# Designing a minibinder against the acyl-CoA thioester hydrolase YbgC

The target was YbgC from Alphaproteobacteria: MTNRAPEHLHLVRVYYEDTDAGGVVYYSNYLGFAERARAELLRDSGIDQRTLLAKRGLMFAVRRCEAEYLKPGRLDDMLEVYSRCLEVKGASFLLEQLVKCTGETLVEMKVRLVCMKVDGRPTRLPEKLRKSLDGLLHAR

The starting binder was: GSDGKYKLRFERKDGTVRIIIEDVTDLKPVIKALKKAEKKYQKLVKENLDNPEKLKQIEKDYNELLEPGRTLEDLKEFVKKF

Co-folded model of the target and the binder:
């Protein structure tokens, strides 16, 4: 058992394509960085999203994404996307995702994801994911 | 949802920007559309720095994207308008 809130880390280098003419990252790109981080979290939890869809007809939808932009990220920054689990329900889970650079928090996000069948109905989280999320849950 | 509708809200407080997106199955088209709208807005502001009345209209048009019930088509229409 661990005494610390576990979190998942995903690294992103900022390139020209991520920035405006002044070298500042577009707000919308942080949502993409966070989506990549979630995909890697799912992969590390044993979830192959392509296989999940093809074999079980399941996918994850974003019920709510809330992003607060505190400080700008800039060209060539190495961003650290930290993800931790705040809550696990039967069909959904809530993540906090923080984008940091050199110890400073640039963006704070909260994202609620729902496991859904292709017909749009919510369904129970895959057991592998639930177990992995339980190991990430304990943060305040 | 399944018809591409989502709720989008921008907020400003204490110098920060906040974006809230709800009821989205796939974020990728929304992220792409938001980026295009953001690029267009910044270009329009830069091109009209010496025209206060035009800047007011540009700001109004961009802020209308904050209304509930917006869709991907609403974002695309903003980009096409100018």
């Amino acid at each position: 058992m661990t005494n610390r809130a576990p979190e998942h880390l995903h690294l992103v280098r900022v390139y020209y394509e991520d920035t405006d003419a002044g070298g500042v990252v577009y707000y919308s790109n942080y949502l993409g960085f966070a989506e990549r981080a979630r995909a890697e979290l799912l992969r590390d939890s044993g979830i192959d999203q392509r296989t999940l869809l093809a074999k079980r007809g399941l996918m994850f939808a974003v019920r709510r994404c809330e992003a607060e932009y505190l400080k700008p990220g800039r060209l060539d920054d190495m961003l650290e996307v930290y993800s931790r689990c705040l809550e696990v329900k039967g069909a959904s889970f809530l993540l906090e995702q923080l984008v940091k650079c050199t110890g400073e928090t640039l963006v704070e996000m909260k994202v609620r994801l729902v496991c859904m069948k292709v017909d749009g109905r919510p369904t129970r989280l895959p057991e592998k994911l639930r177990k992995s999320l339980d190991g990430l849950l304990h943060a305040r | 949802g399944s018809d591409g509708k989502y709720k989008l809200r921008f907020e400003r407080k204490d110098g920060t920007v906040r974006i809230i997106i709800e009821d989205v199955t796939d974020l990728k088209p929304v992220i792409k559309a938001l980026k295009k709208a953001e690029k267009k807005y910044q270009k329009l502001v830069k091109e009209n720095l010496d025209n206060p009345e035009k800047l007011k209209q540009i700001e109004k048009d961009y802020n209308e994207l904050l209304e509930p019930g917006r869709t991907l088509e609403d974002l695309k229409e903003f980009v096409k308008k100018f």

Nothing was measured in a laboratory, so every structure and outcome below is a computed prediction.

## Step 1: L27Y/I31D

Once L27Y/I31D was introduced, the binder was predicted to bind far more weakly. Both residues sat in its first helix, L27 against target V62 and I31 against target S28 and L31. The mutant had no reliable modelled position on the target. A bulky ring and a charge may each have disturbed this largely nonpolar patch, and the starting design was kept.

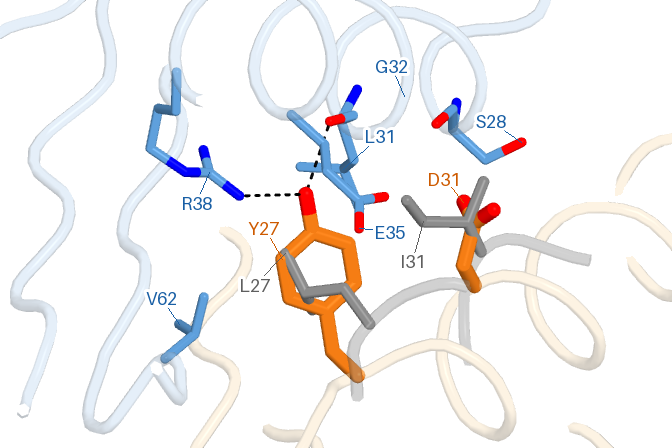
Binder L27Y/I31D near target S28, L31, E35 and V62, with old side chains gray, new ones orange and target residues blue. The close-ups each come from a single predicted structure, whose polar contacts are dashed; some don't hold up in repeat predictions, and the text doesn't count them.

## Step 2: I19V

The binder was changed by I19V, with no net effect on predicted binding. In its second strand, either residue made a backbone hydrogen bond with target A67 and rested against target Y69. One carbon fewer seemed tolerable, but I19 stayed.

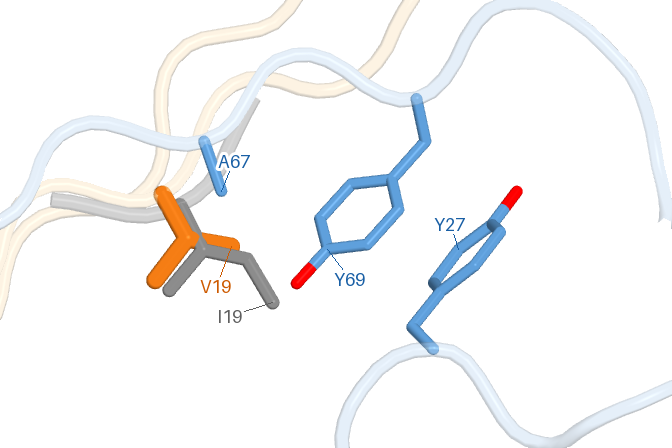
Binder I19V beside target Y27, A67 and Y69.

## Step 3: K28R

K28R yielded a binder predicted to match the best design so far, and was not kept. In the first helix, K28 had formed a salt bridge with target E35, which arginine only grazed. That bridge therefore appeared to contribute little.

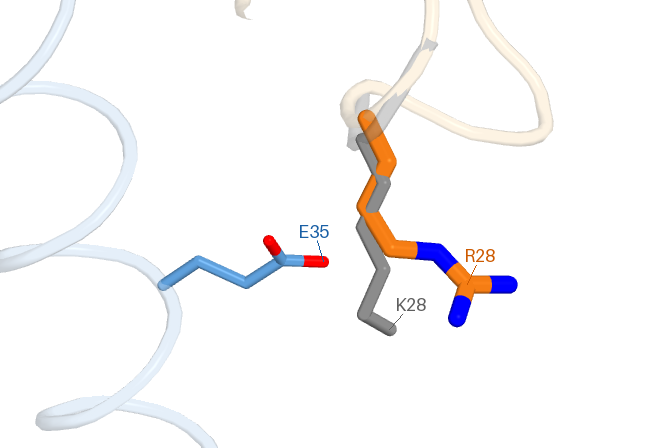
Binder K28R beside target E35.

## Step 4: V17D/L34N

With V17D/L34N engineered into the binder, the target was expected to find it a far looser partner. Strand residue V17 had nestled against target Y27 and Y69 and hydrogen-bonded to the Y69 backbone, while helix residue L34 had brushed target S28 and L31. No dependable complex emerged, and the pair was dropped. Placing a carboxylate against two aromatic rings was plausibly costly, though L34N may have contributed.

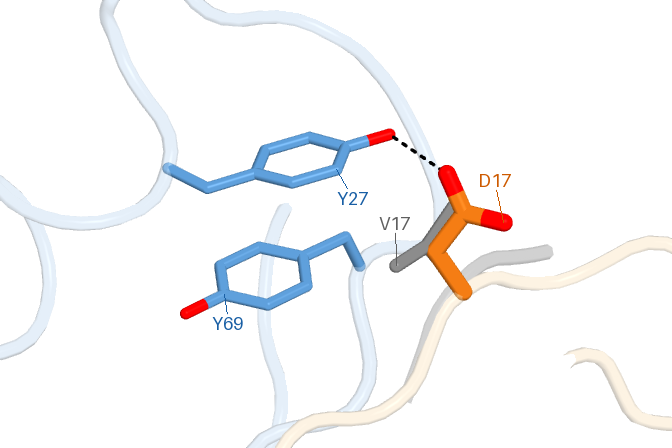
Binder V17D beside target Y27 and Y69.

## Step 5: R18K/L34E

Grafting R18K/L34E onto the best design so far loosened its predicted grip, and neither mutation was kept. Strand residue R18 had formed a salt bridge with target E66. Lysine preserved the positive charge, whereas glutamate added a negative one near target L31. The mutant's placement was too uncertain to show which mattered.

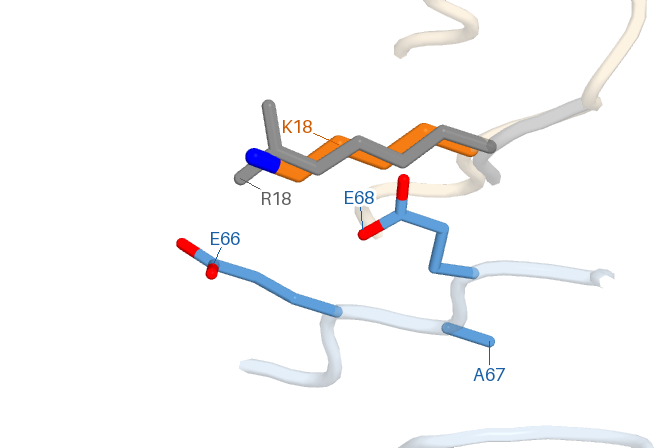
Binder R18K beside target E66, A67 and E68.

## Step 6: I31T/E38F

Once I31T/E38F was introduced, modelled binding became far weaker. In the binder's first helix, E38 had lain against target Y26 and Y27 and hydrogen-bonded to the backbone of Y27 and S28. Phenylalanine's side chain could not make those bonds, and threonine offered target L31 less nonpolar surface. Either might explain why no convincing complex formed, and both were discarded.

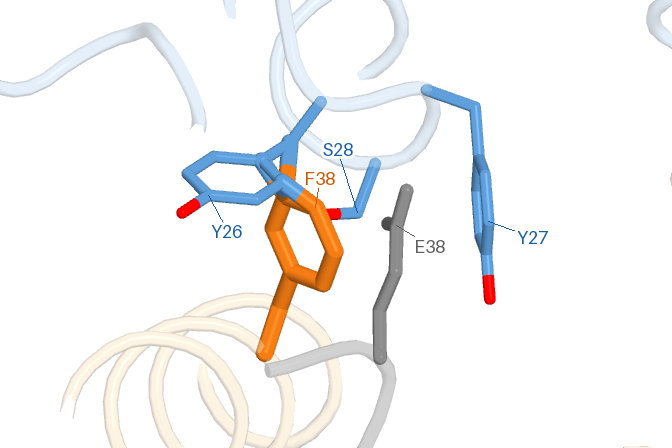
Binder E38F beside target Y26, Y27 and S28.

## Step 7: Q42D/G69A

The binder was changed by Q42D/G69A, and predicted binding was enhanced. Helix residue Q42 had only skimmed target D20 and Y26. Aspartate settled against D20, despite their like charges, and hydrogen-bonded to the backbone of target A21. Binder loop position 69 had no lasting target contact either way, though alanine might have stiffened the loop. Their effects were not separated, and both were carried forward.

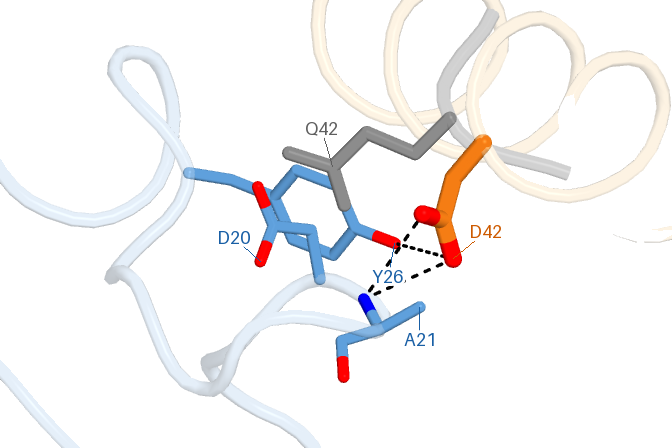
Binder Q42D beside target D20, A21 and Y26, with the old binder laid onto the new pose.

## Step 8: D42N

D42N yielded a binder with about the same predicted affinity, so D42 stayed. Asparagine removed the like-charge pairing with target D20 but lost the hydrogen bond to A21. Elsewhere, binder T25 gained contact with target A61, and binder E38 lost its bonds to target S28. These changes may have cancelled, and the negative charge did not appear essential.

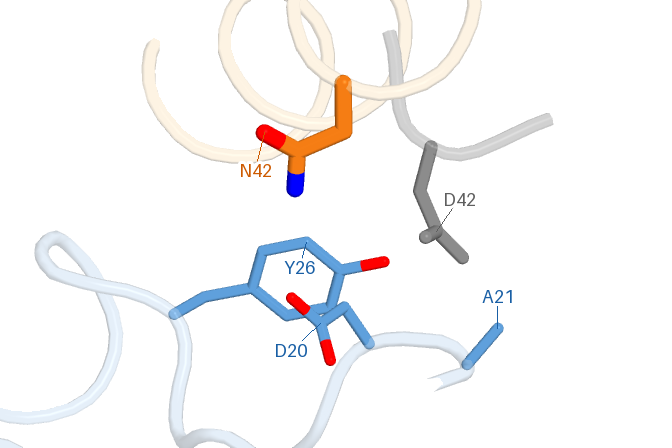
Binder D42N beside target D20, A21 and Y26.

## Step 9: I21G/I31V

With I21G/I31V engineered in, the binder was expected to be a far looser partner. Its I21 had paired backbone to backbone with target C65. Glycine could still make that bond but tends to destabilize strands, while valine shortened the side chain facing target S28 and L31. These remained possible explanations, since the mutant could not be placed reliably, and it was set aside.

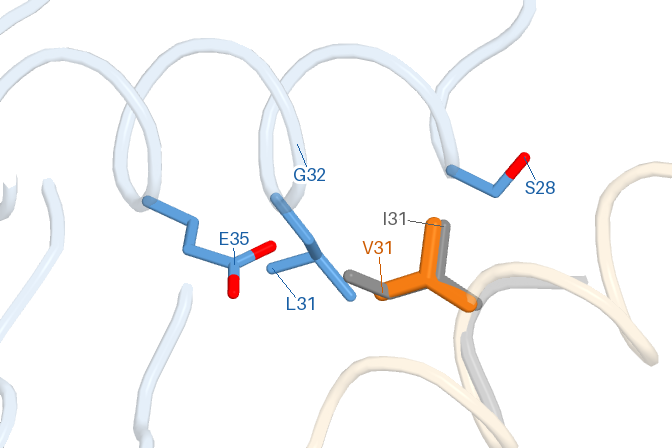
Binder I31V beside target S28, L31, G32 and E35.

## Step 10: T16I

Grafting T16I onto the best design so far improved its predicted grip. In the binder's second strand, threonine had hardly reached target E68, Y69 and L70, whereas isoleucine packed against E68 and L70. It suits a strand just as threonine does, and its larger nonpolar surface probably suited the target's leucine better. T16I was carried forward.

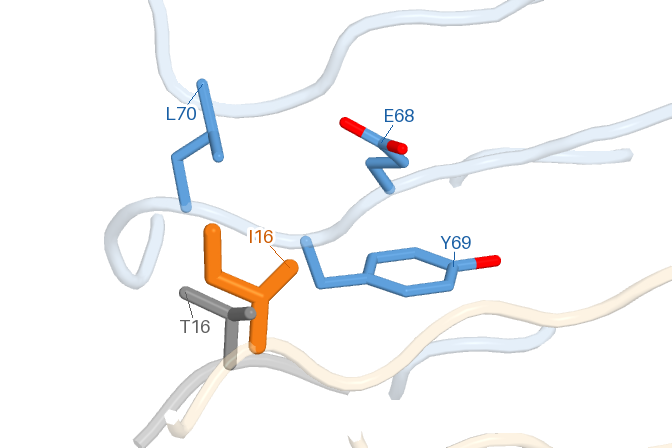
Binder T16I beside target E68, Y69 and L70.

## Step 11: V24A

Once V24A was introduced, the binder was predicted to bind far more tightly. This residue, in the loop between the second strand and first helix, kept its backbone hydrogen bond with target V62. Binder T25 now also bonded to that backbone, L27 reached target C65, and L34 packed against target S28. A few contacts disappeared, including the like-charge approach of binder D26 to target E35. The smaller side chain may have let the loop and helix seat better. V24A was retained.

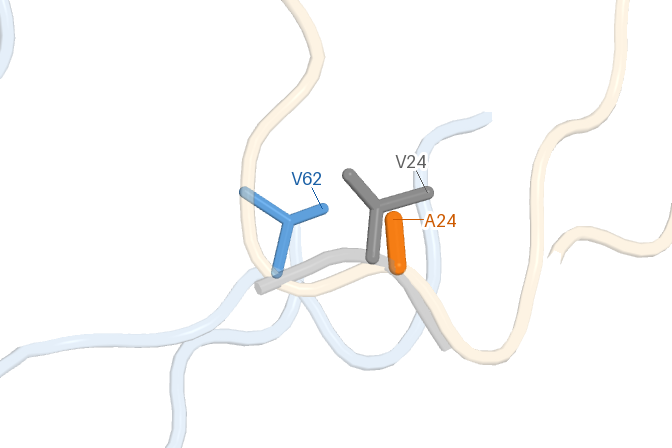
Binder V24A beside target V62.

## Step 12: I19L/E38A/Y41K/P68S

The binder was changed by I19L/E38A/Y41K/P68S, and predicted binding improved. L19 kept the backbone bond with target A67 but no longer packed against Y69. A38 still touched target Y26 but gave up glutamate's hydrogen bonds. Helix positions 41 and 68 had no consistent target contact before or after.

Elsewhere, binder R18 gained a salt bridge with target E68 and T25 met target A61, while I16 lost its contact with E68 and A24 its bond to V62. These mixed changes did not clearly explain the gain, and all four mutations went forward together.

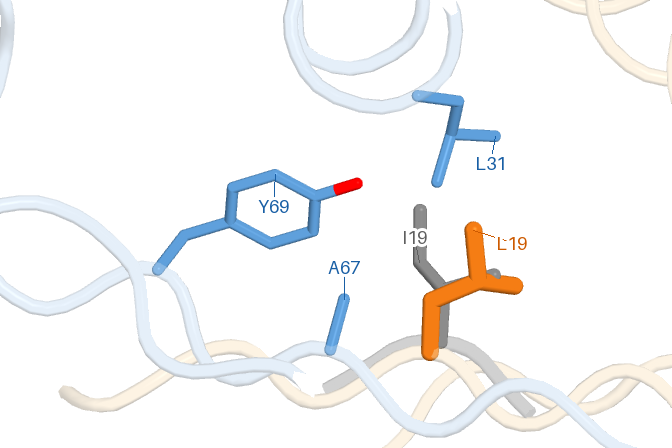
Binder I19L beside target L31, A67 and Y69.

## Step 13: D14G/T25I

D14G/T25I yielded a binder predicted to hold the target more loosely, and was not kept. Loop position 14 had no stable target contact in either form. I25 preserved the backbone bond with target V62 but lost threonine's packing against A61, while binder A24 regained its bond to V62. Isoleucine may have fitted this loop poorly, or glycine may have made the other too flexible.

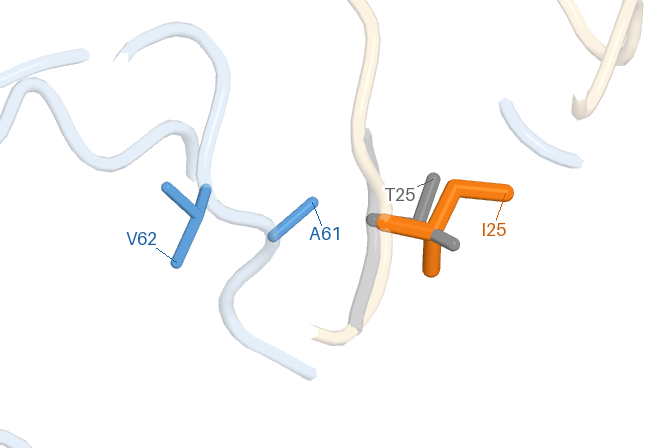
Binder T25I beside target A61 and V62.

## Step 14: E22D/I31T/K35I/D42N

With E22D/I31T/K35I/D42N engineered in, the binder was expected to be a far looser partner. Strand residue D22 preserved the salt bridge with target R64. In the helix, T31 touched target S28 instead of L31, I35 lost lysine's packing on target Y26 and hydrogen bond to N29, and N42 lost a hydrogen bond to Y26. Binder T25 also lost its bond to target V62. Since D42N alone had been neutral in an earlier design, positions 31 and 35 were likelier causes. The set was discarded.

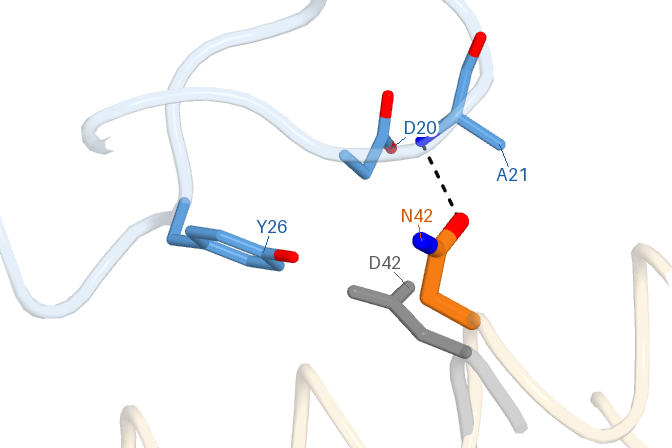
Binder D42N beside target D20, A21 and Y26.

## Step 15: L27K/L34I

Grafting L27K/L34I onto the best design so far greatly loosened its predicted grip. Binder K27 still touched target V62 and gained a salt bridge with E35, but it lost contact with C65 and approached the positively charged R38. I34 packed against target S28 as leucine had, while binder T25 lost its hold on target A61 and V62. A charge at position 27 may have unseated the neighbouring loop, though L34I could have contributed. Neither mutation was kept.

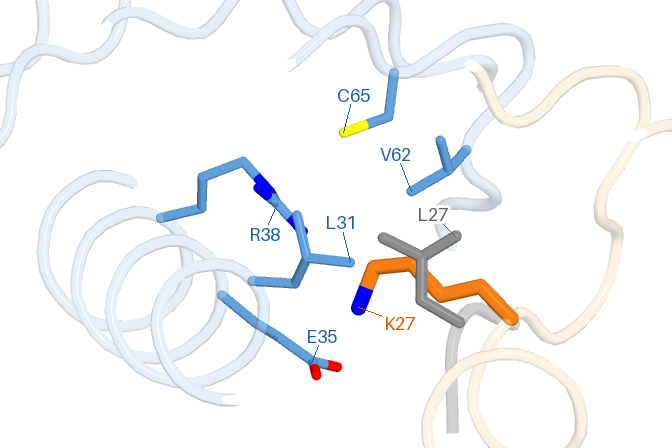
Binder L27K beside target L31, E35, R38, V62 and C65.

## Step 16: K39W/D42S/V45W/K46L

Once K39W/D42S/V45W/K46L was introduced into the first helix, modelled binding became far weaker. W39 made only glancing contact with target Y26, where lysine had packed, and binder K35 lost its contact with that ring too. S42 lost aspartate's hydrogen bonds to target A21 and Y26. W45 lay against A21 as valine had, and L46 now joined it. The added bulk apparently failed to replace the lost contacts, and the set was dropped.

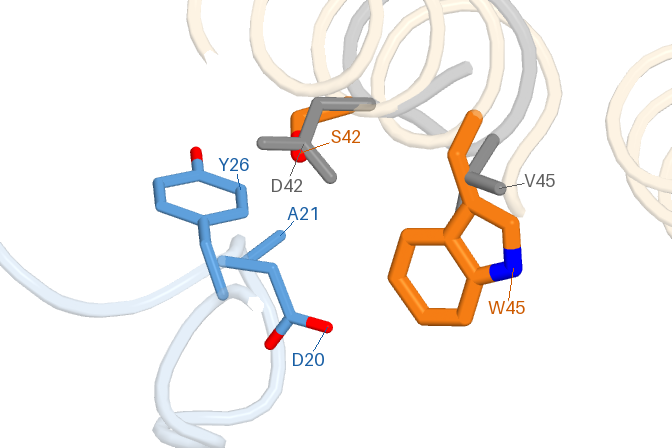
Binder D42S/V45W beside target D20, A21 and Y26.

## The final design

The best design overall came from step 12 and carried T16I/I19L/V24A/E38A/Y41K/Q42D/P68S/G69A. It was predicted to bind far better than the starting design, with a confidently modelled interface.

Its sequence was: GSDGKYKLRFERKDGIVRLIIEDATDLKPVIKALKKAAKKKDKLVKENLDNPEKLKQIEKDYNELLESARTLEDLKEFVKKF

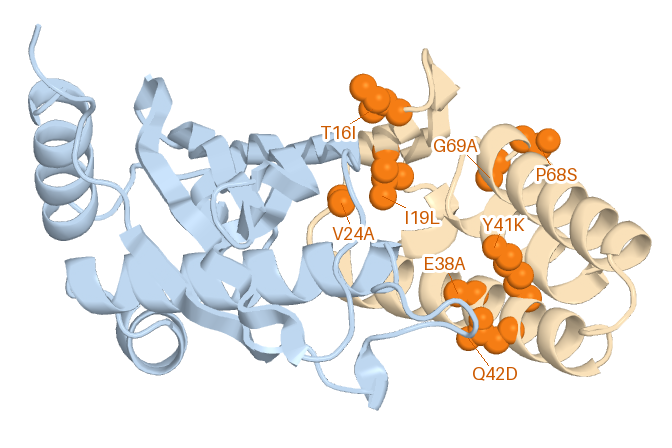
The whole final complex, with the target pale blue, the binder pale orange and side chains that differ from the start shown as orange spheres.

## What the predictions favor

The predictions favor a binder strand and loop that pair with the target's backbone: binder positions 17, 19, 21, 23 and 25 with target Y69, A67, C65, R63 and V62, respectively. The preferred side chains were nonpolar at 16 and 17, facing target L70, Y27 and Y69, positive at 18 for target E66 and E68, and negative at 22 for target R64. Small alanine at 24 gave the largest predicted gain from a single mutation.

In the binder's helix, they favor aliphatic L27, I31 and L34 against target V62, C65, L31 and S28. Farther along, K35, A38 and K39 covered target Y26, with K35 also bonding to target N29. Aspartate or asparagine served at 42, near target D20 and A21.

They argue against charged or polar replacements at binder positions 17, 27, 31 and 34, shortening I31, glycine within the strand, and large aromatics at 27, 38, 39 and 45. All of those mutations came in combinations, so each warning remains tentative.